Reasoning through nanobody variants against hydroxymethylpyrimidine kinase

The target is hydroxymethylpyrimidine kinase from Pseudomonadota.

Target sequence: MTGCGKRPVCLTIGGSDSCGGAGIQADLRVFEVLGAEGCSATTALTAQNPSTITRIEAVSLAQLDAEIHAIFDYYDVAVVKTGMLVDAEHVALISALLDQLHKGPLIIDPVMISSSGKTLLDIGGVDALMHALMPQATLITPNLDEAAHLLGEAVDDPVVAVAKLAEQLNCAVLLKGGHGDGDTLLDLLCDGDGEISRFSHLRQIWDADQCHGTGCRLASAVAANLALGMSLTQAVENSVAFLQAT

Starting nanobody, numbered sequentially along the chain: QVQLVESGGGLVQTGGSLRLSCAASGRTRSIHAMGWFRQAPGKEREFVSSILVRSGKTFYANSVKGRFTISRDNAKNTVYLQMNSLKAEDTAVYYCAATLSYVPEAVTVSQFKYWGQGTQVTVSS

Predicted starting complex, target first:
Amino acid sequence: MTGCGKRPVCLTIGGSDSCGGAGIQADLRVFEVLGAEGCSATTALTAQNPSTITRIEAVSLAQLDAEIHAIFDYYDVAVVKTGMLVDAEHVALISALLDQLHKGPLIIDPVMISSSGKTLLDIGGVDALMHALMPQATLITPNLDEAAHLLGEAVDDPVVAVAKLAEQLNCAVLLKGGHGDGDTLLDLLCDGDGEISRFSHLRQIWDADQCHGTGCRLASAVAANLALGMSLTQAVENSVAFLQAT
Amino acid sequence: QVQLVESGGGLVQTGGSLRLSCAASGRTRSIHAMGWFRQAPGKEREFVSSILVRSGKTFYANSVKGRFTISRDNAKNTVYLQMNSLKAEDTAVYYCAATLSYVPEAVTVSQFKYWGQGTQVTVSS
Repeated sequence: MTGCGKRPVCLTIGGSDSCGGAGIQADLRVFEVLGAEGCSATTALTAQNPSTITRIEAVSLAQLDAEIHAIFDYYDVAVVKTGMLVDAEHVALISALLDQLHKGPLIIDPVMISSSGKTLLDIGGVDALMHALMPQATLITPNLDEAAHLLGEAVDDPVVAVAKLAEQLNCAVLLKGGHGDGDTLLDLLCDGDGEISRFSHLRQIWDADQCHGTGCRLASAVAANLALGMSLTQAVENSVAFLQAT
Repeated sequence: QVQLVESGGGLVQTGGSLRLSCAASGRTRSIHAMGWFRQAPGKEREFVSSILVRSGKTFYANSVKGRFTISRDNAKNTVYLQMNSLKAEDTAVYYCAATLSYVPEAVTVSQFKYWGQGTQVTVSS
């Protein structure tokens, strides 16, 4: 019967990655490994590997609408995570649907540029993301480049940047991959109350193939940990530790 | 920044009722949870009741279940505590509290960053 060992449901809304290193494929694997039941709604089909994207085909608004409703009509969705959102129209649809259907946490990975340098969300899409979807967010997880785009300026001091973003966006922000002391990297969480937490880890020598998907895996790990009942800070701590172990 | 202003405290007889209000201003769209805590003389501040803004889920201390009801007016950014069947042990300063940070259950002092100045509730026999 219901409730006997039933795992909480996480929904990822984002692009399909043909190589499986990122996108909804990676998110679903993270949900499974962390003990959440994973569902997806697809915004785009991408023909990609870690080096390049050769084709992007947006999923129609009608299909995306139907996929999101198919999930919410059947499941009690605990947490939603978003990735690649295509354009302003897709962002607007997703924003309207989540405002109507979802009462739990929303984690936004603000995907703007692919690891291979291709623009994935233009300025109109970024504006829609900031004004329609981000007001519903529990957490936004930019990297340094995405943070600079959201701020409209270069990121000199990540501590100042994460606080500024959280203030401007009225949302908790996890800024990924800042520089720590010596050979360390620093992930910075500014929570909704303005408290900053630091998560240091050793710098690893990574090439492009090894880096593909790390940002989306962090966001989906946070989503899964929130679905399991953790507070935001605990979920981030566990997620950073999870990625370091894998 | 969030500012919280309580009102509605006062003197009431045992068995009576009182309704507290807490108006929020500032970054009110970001509020995750609002709640009520109380502090009697010489005691630690203790949880009374809370509400999660988006879901409407409510929580109550065991000592007040069935007697107190928390509710929220989203349009006014105001939370209310209806206190019925008041007892002498309900005498305390009542504090409104808010947090902008996600927690699944907002029931401890450490979870709340923003606090009002408090309103006195005195229950006489």

Every structure and binding effect described here is predicted by computation, not measured.

How does L100R/Y114H, in the binder's CDR3, compare with the starting design?

Result: The calculation favors this variant, which becomes the current lead. Binder L100 packs against the target's G192 and D193 loop and hydrogen-bonds to D193 through its backbone. R100 keeps all this and adds hydrogen bonds to target N170 and the G192 backbone. Binder Y114 only grazes target D193, whereas H114 hydrogen-bonds to it. Hydrogen-bond donors plausibly suit this acidic, polar patch, though the credit cannot be divided between the replacements.

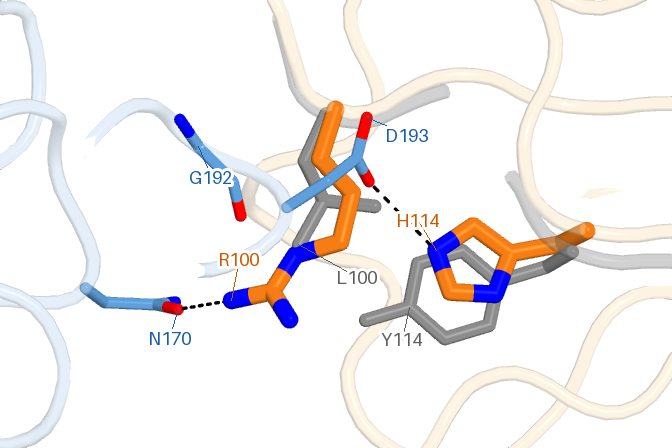
L100R/Y114H beside target N170, G192 and D193, with old side chains in gray, new ones in orange and target residues in blue. Here and below, any dashes link polar atoms that lie close in one sampled model; some don't hold up in repeat predictions, and the text doesn't count them.

What happens with R54Y/H114D, in CDR2 and CDR3 respectively?

Result: It is strongly disfavored, and the current lead stays. In the lead, binder R54 hydrogen-bonds to the backbone of target L98 and H102 and rests against target K103, while binder H114 bonds to target D193. The variant has no reliable predicted placement, so its contacts are unknown. Losing arginine's long reach could hurt, as could putting a carboxylate near target D193.

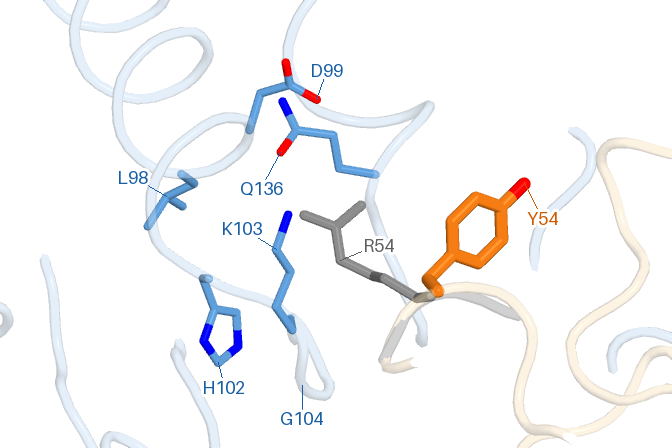
R54Y laid onto the earlier design's pose, near target L98, H102 and K103.

How does V103D, a lone replacement in CDR3, fare?

Result: The variant is favored and takes over as the current lead. Binder V103 hardly reaches target S231, while D103 packs against it. A small polar side chain may suit the neighborhood of this loop serine better than a hydrophobic one, but so modest a change in contact is an incomplete explanation.

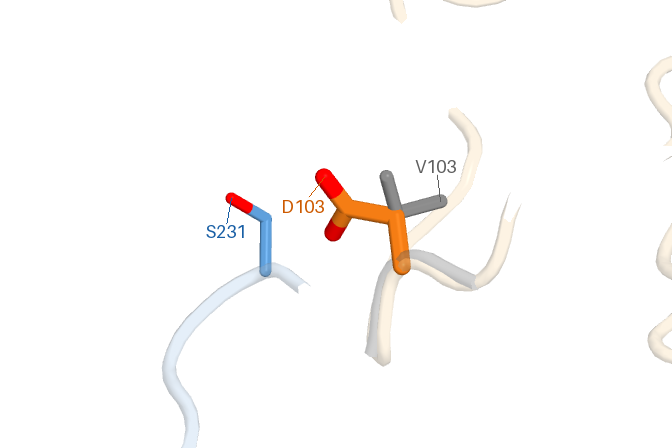
V103D next to target S231.

What does the calculation make of D103H/P104D in CDR3?

Result: It disfavors the pair, and neither is kept. Binder H103 only brushes target S231, where D103 packs. Binder P104 lies against target G229 and M230, but D104 keeps only G229. Proline offers a nonpolar surface for methionine and restrains the backbone, so its loss may contribute alongside the change at 103.

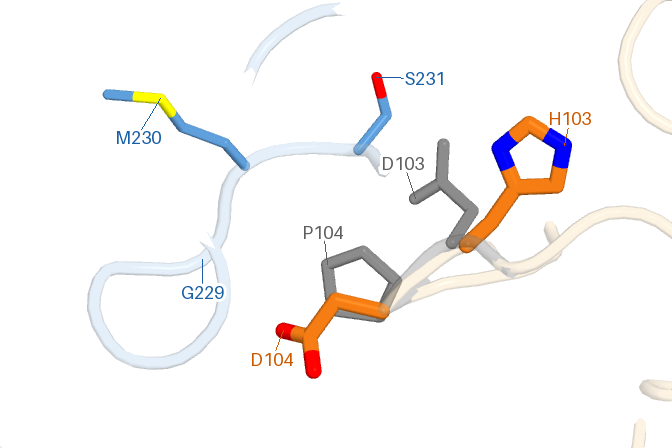
D103H/P104D with target G229, M230 and S231.

Does V107T, further along CDR3, change the prediction?

Result: The calculation is essentially indifferent, and the current lead keeps V107. Neither valine nor the similarly shaped threonine makes lasting contact with the target, so the added hydroxyl has no evident partner there.

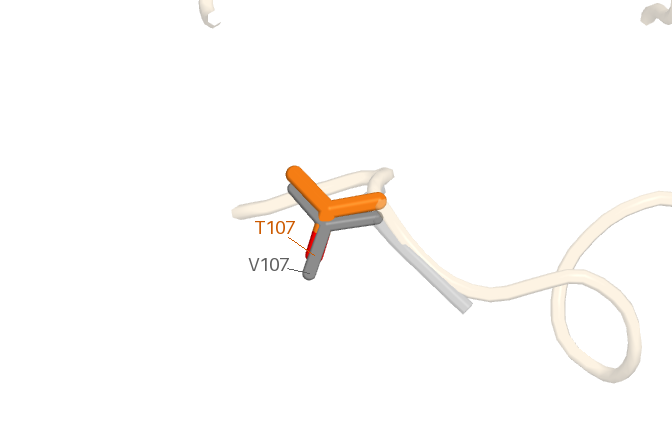
V107T, with no target residue close enough to be drawn.

How do the aromatic replacements D103Y/P104F in CDR3 compare with the current lead?

Result: They are disfavored and set aside. Binder Y103 loses the contact with target S231, and F104 touches target G229 but no longer M230. Elsewhere, binder S30 loses its hydrogen bond to target N170. The larger rings bring no extra packing, which suggests that this stretch makes poor use of bulk.

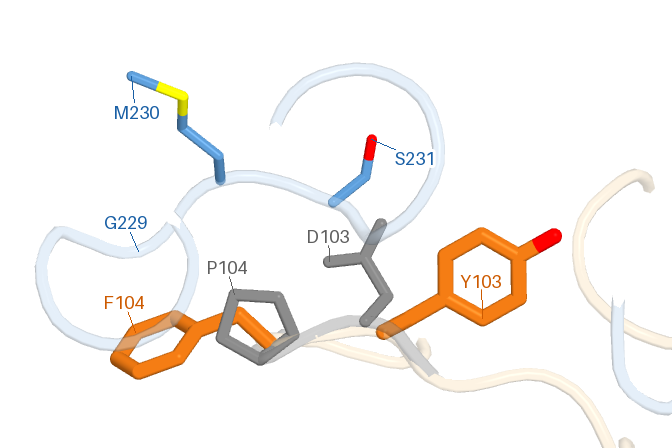
D103Y/P104F with target G229, M230 and S231.

What is the effect of R27N in CDR1?

Result: This variant comes out about level with the current lead, which retains R27. The arginine forms a salt bridge with E167 on a target helix and a hydrogen bond to target N170. The shorter, neutral N27 holds neither, and binder R100 also loses its bond to the target G192 backbone. These interactions look attractive but appear to matter little to predicted binding.

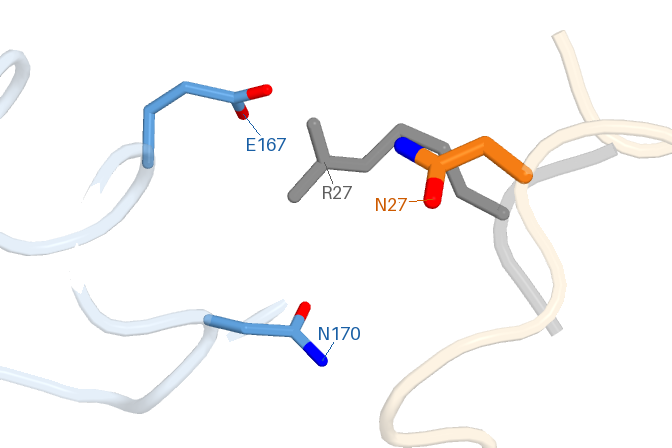
R27N near target E167 and N170.

How does R54L/S55E in CDR2 perform?

Result: The calculation disfavors it, leaving the current lead in place. Binder L54 still packs on target K103 but has no side-chain donor to replace arginine's hydrogen bond to the target H102 backbone. Binder S55 skims target K103, and E55 does little more, grazing target K103 and G104 without forming a salt bridge. The missing hydrogen bond is a plausible cost, although it is not tested alone.

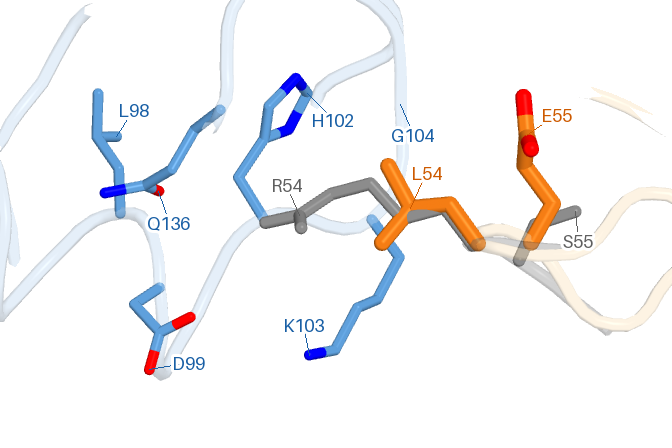
R54L/S55E near target H102, K103 and G104.

Where does D103G/E105I, in CDR3, stand against the current lead?

Result: It is heavily disfavored and is dropped. In the lead, binder D103 packs on target S231, while binder E105 has no persistent target contact. No dependable binding arrangement emerges for the variant. Glycine may loosen the loop and isoleucine may expose a greasy surface, but the contacts alone do not explain so large a decline.

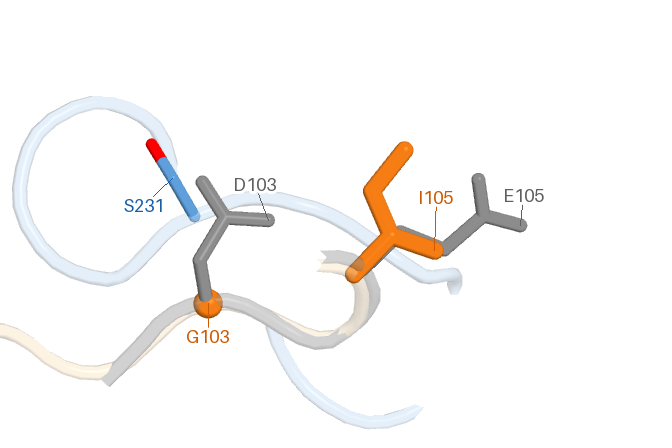
D103G/E105I near target S231.

What follows from R100K/S101F in CDR3?

Result: The calculation strongly disfavors this pair, so the current lead is unchanged. There, binder R100 engages target N170, G192 and D193, and binder S101 packs on target D191 and hydrogen-bonds to both D191 and D193. The variant cannot be placed on the target with confidence. Lysine preserves the positive charge, whereas phenylalanine replaces a small hydroxyl with a large ring beside the aspartates. That makes S101F the likelier cause, by inference only.

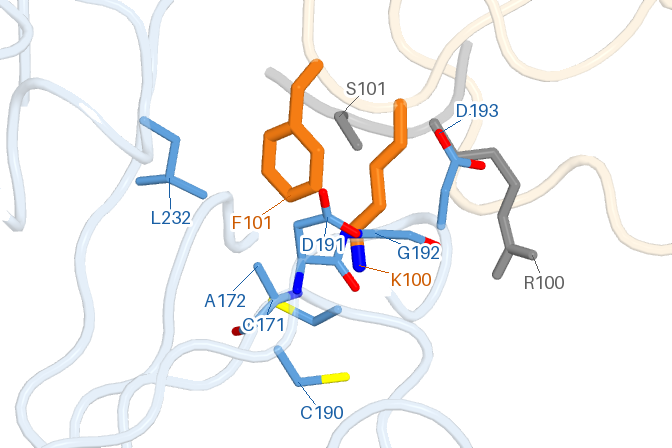
R100K/S101F laid onto the earlier design's pose, near target D191, G192 and D193.

What about T99Q/R100H, also in CDR3?

Result: It is neither favored nor disfavored, and is not carried forward. Binder Q99 gives up threonine's hydrogen bond to target D193. Binder H100 loses arginine's bonds to target N170 and G192, yet keeps the packing on G192 and D193 and the backbone bond to D193. Binder R27 and S101 gain bonds to the target G192 backbone, while R27 loses its salt bridge with target E167. The rearrangement may compensate for the losses, and arginine is evidently not essential at 100.

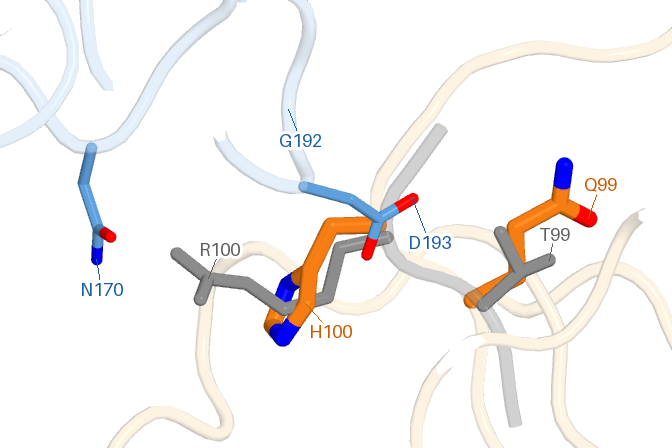
T99Q/R100H with target N170, G192 and D193.

How does the CDR3 variant Y102D/D103T compare?

Result: It is disfavored by a wide margin, and the current lead remains. Binder Y102 nestles against target P105, T138 and L226, with a backbone-to-backbone hydrogen bond to target L232. The variant binds in a different modelled orientation, with D102 hydrogen-bonding to target S231, T233 and the L232 backbone, and binder T103 losing hold of S231. The new polar bonds apparently cannot make up for an aromatic ring on a largely nonpolar patch, though the change at 103 may share the blame.

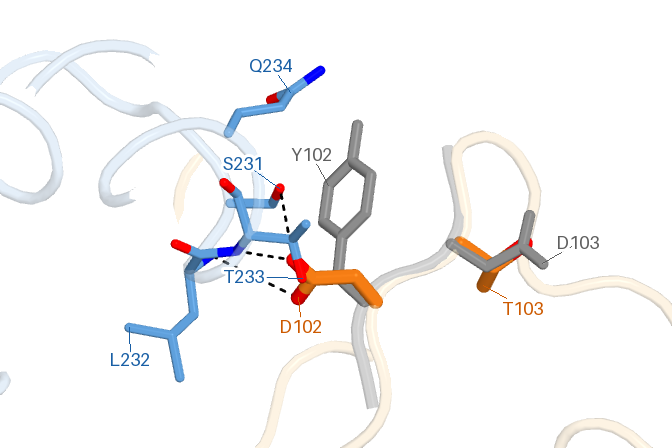
Y102D/D103T with the old binder laid onto the new pose, near target S231, L232 and T233.

What is the outcome of R54D/S101T, spanning CDR2 and CDR3?

Result: The variant is disfavored, and both replacements are discarded. Binder D54 loses the hydrogen bond to the target H102 backbone and scarcely meets target K103, despite its opposite charge. Binder T101 preserves serine's bonds to target D191 and D193 and adds backbone interactions with G192 and D193. Since 101 stays well engaged, the loss of R54 is the more plausible cost, consistent with the other variants that remove it.

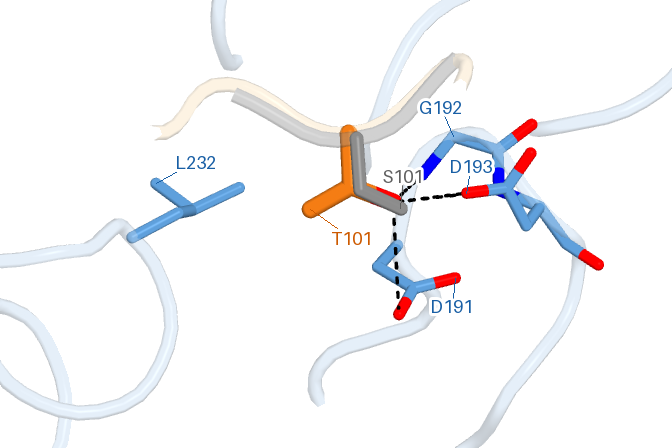
S101T with target D191, G192 and D193.

How does S30G/L52I, in CDR1 and CDR2 respectively, fare?

Result: The calculation favors it, and it becomes the current lead. Binder S30 packs on and hydrogen-bonds to target N170, which G30 only grazes. Binder R29 now packs on N170, and R27 trades its salt bridge with target E167 for packing against it. Neither L52 nor I52 contacts the target steadily. Glycine may let CDR1 settle differently, or isoleucine may support CDR2, but the contacts do not clearly explain the gain.

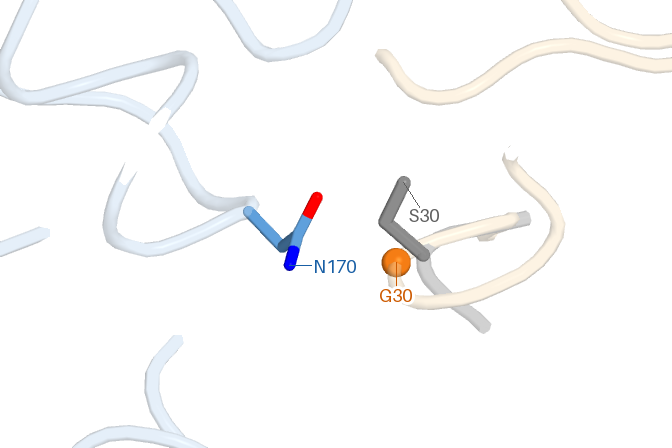
S30G beside target N170.

What does D103V in CDR3 do to the current lead?

Result: Restoring valine is disfavored, so D103 stays. In this background both side chains only brush target S231, but with valine, binder S101 loses its backbone hydrogen bond to target D193. Aspartate may therefore help by shaping CDR3 more than by direct contact. Both isolated comparisons at 103 favor it over valine.

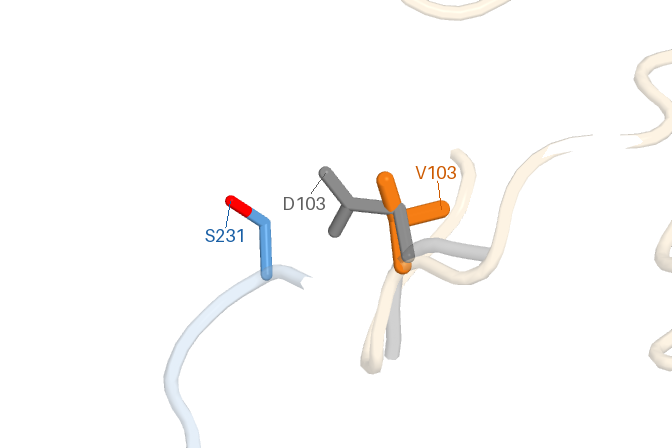
D103V next to target S231.

The best design overall carries S30G/L52I/L100R/V103D/Y114H. The calculation strongly favors it over the start, and its predicted interface is moderately confident.

Final sequence: QVQLVESGGGLVQTGGSLRLSCAASGRTRGIHAMGWFRQAPGKEREFVSSIIVRSGKTFYANSVKGRFTISRDNAKNTVYLQMNSLKAEDTAVYYCAATRSYDPEAVTVSQFKHWGQGTQVTVSS

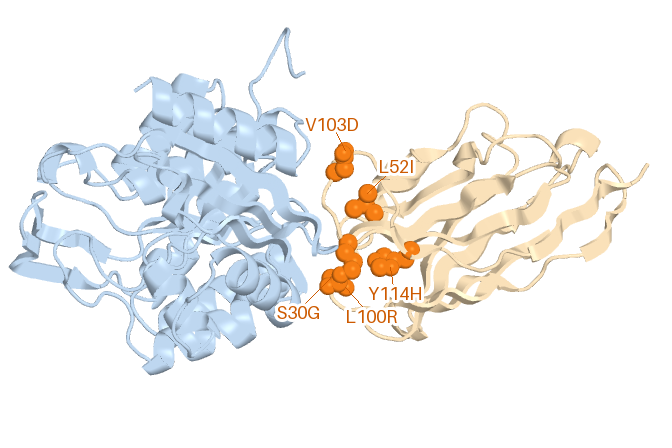
The whole final complex, with the target in pale blue, the binder in pale orange and side chains that differ from the start as orange spheres.

The predictions favor a binder whose CDR3 meets the target's acidic D191 to D193 stretch with hydrogen-bond donors. Binder T99, R100, S101 and H114 supply these, with some latitude at 99 and 100 and an apparent need for a small hydroxyl side chain at 101. Binder 102 is best left aromatic, packing on target P105, T138, L226 and L232. Aspartate is preferred at binder 103, and proline at 104 maintains contact with target M230. In CDR2, the long donor side chain of R54 reaches the target H102 backbone and Q136 while packing on K103. CDR1 looks more forgiving, since the R27 salt bridge and the S30 hydrogen bond are both dispensable.

The changes to avoid, mostly inferred from paired replacements, are removing binder R54, adding bulk at 101, 103 or 104, giving up the ring at 102, and placing an acidic residue at 114 beside target D193.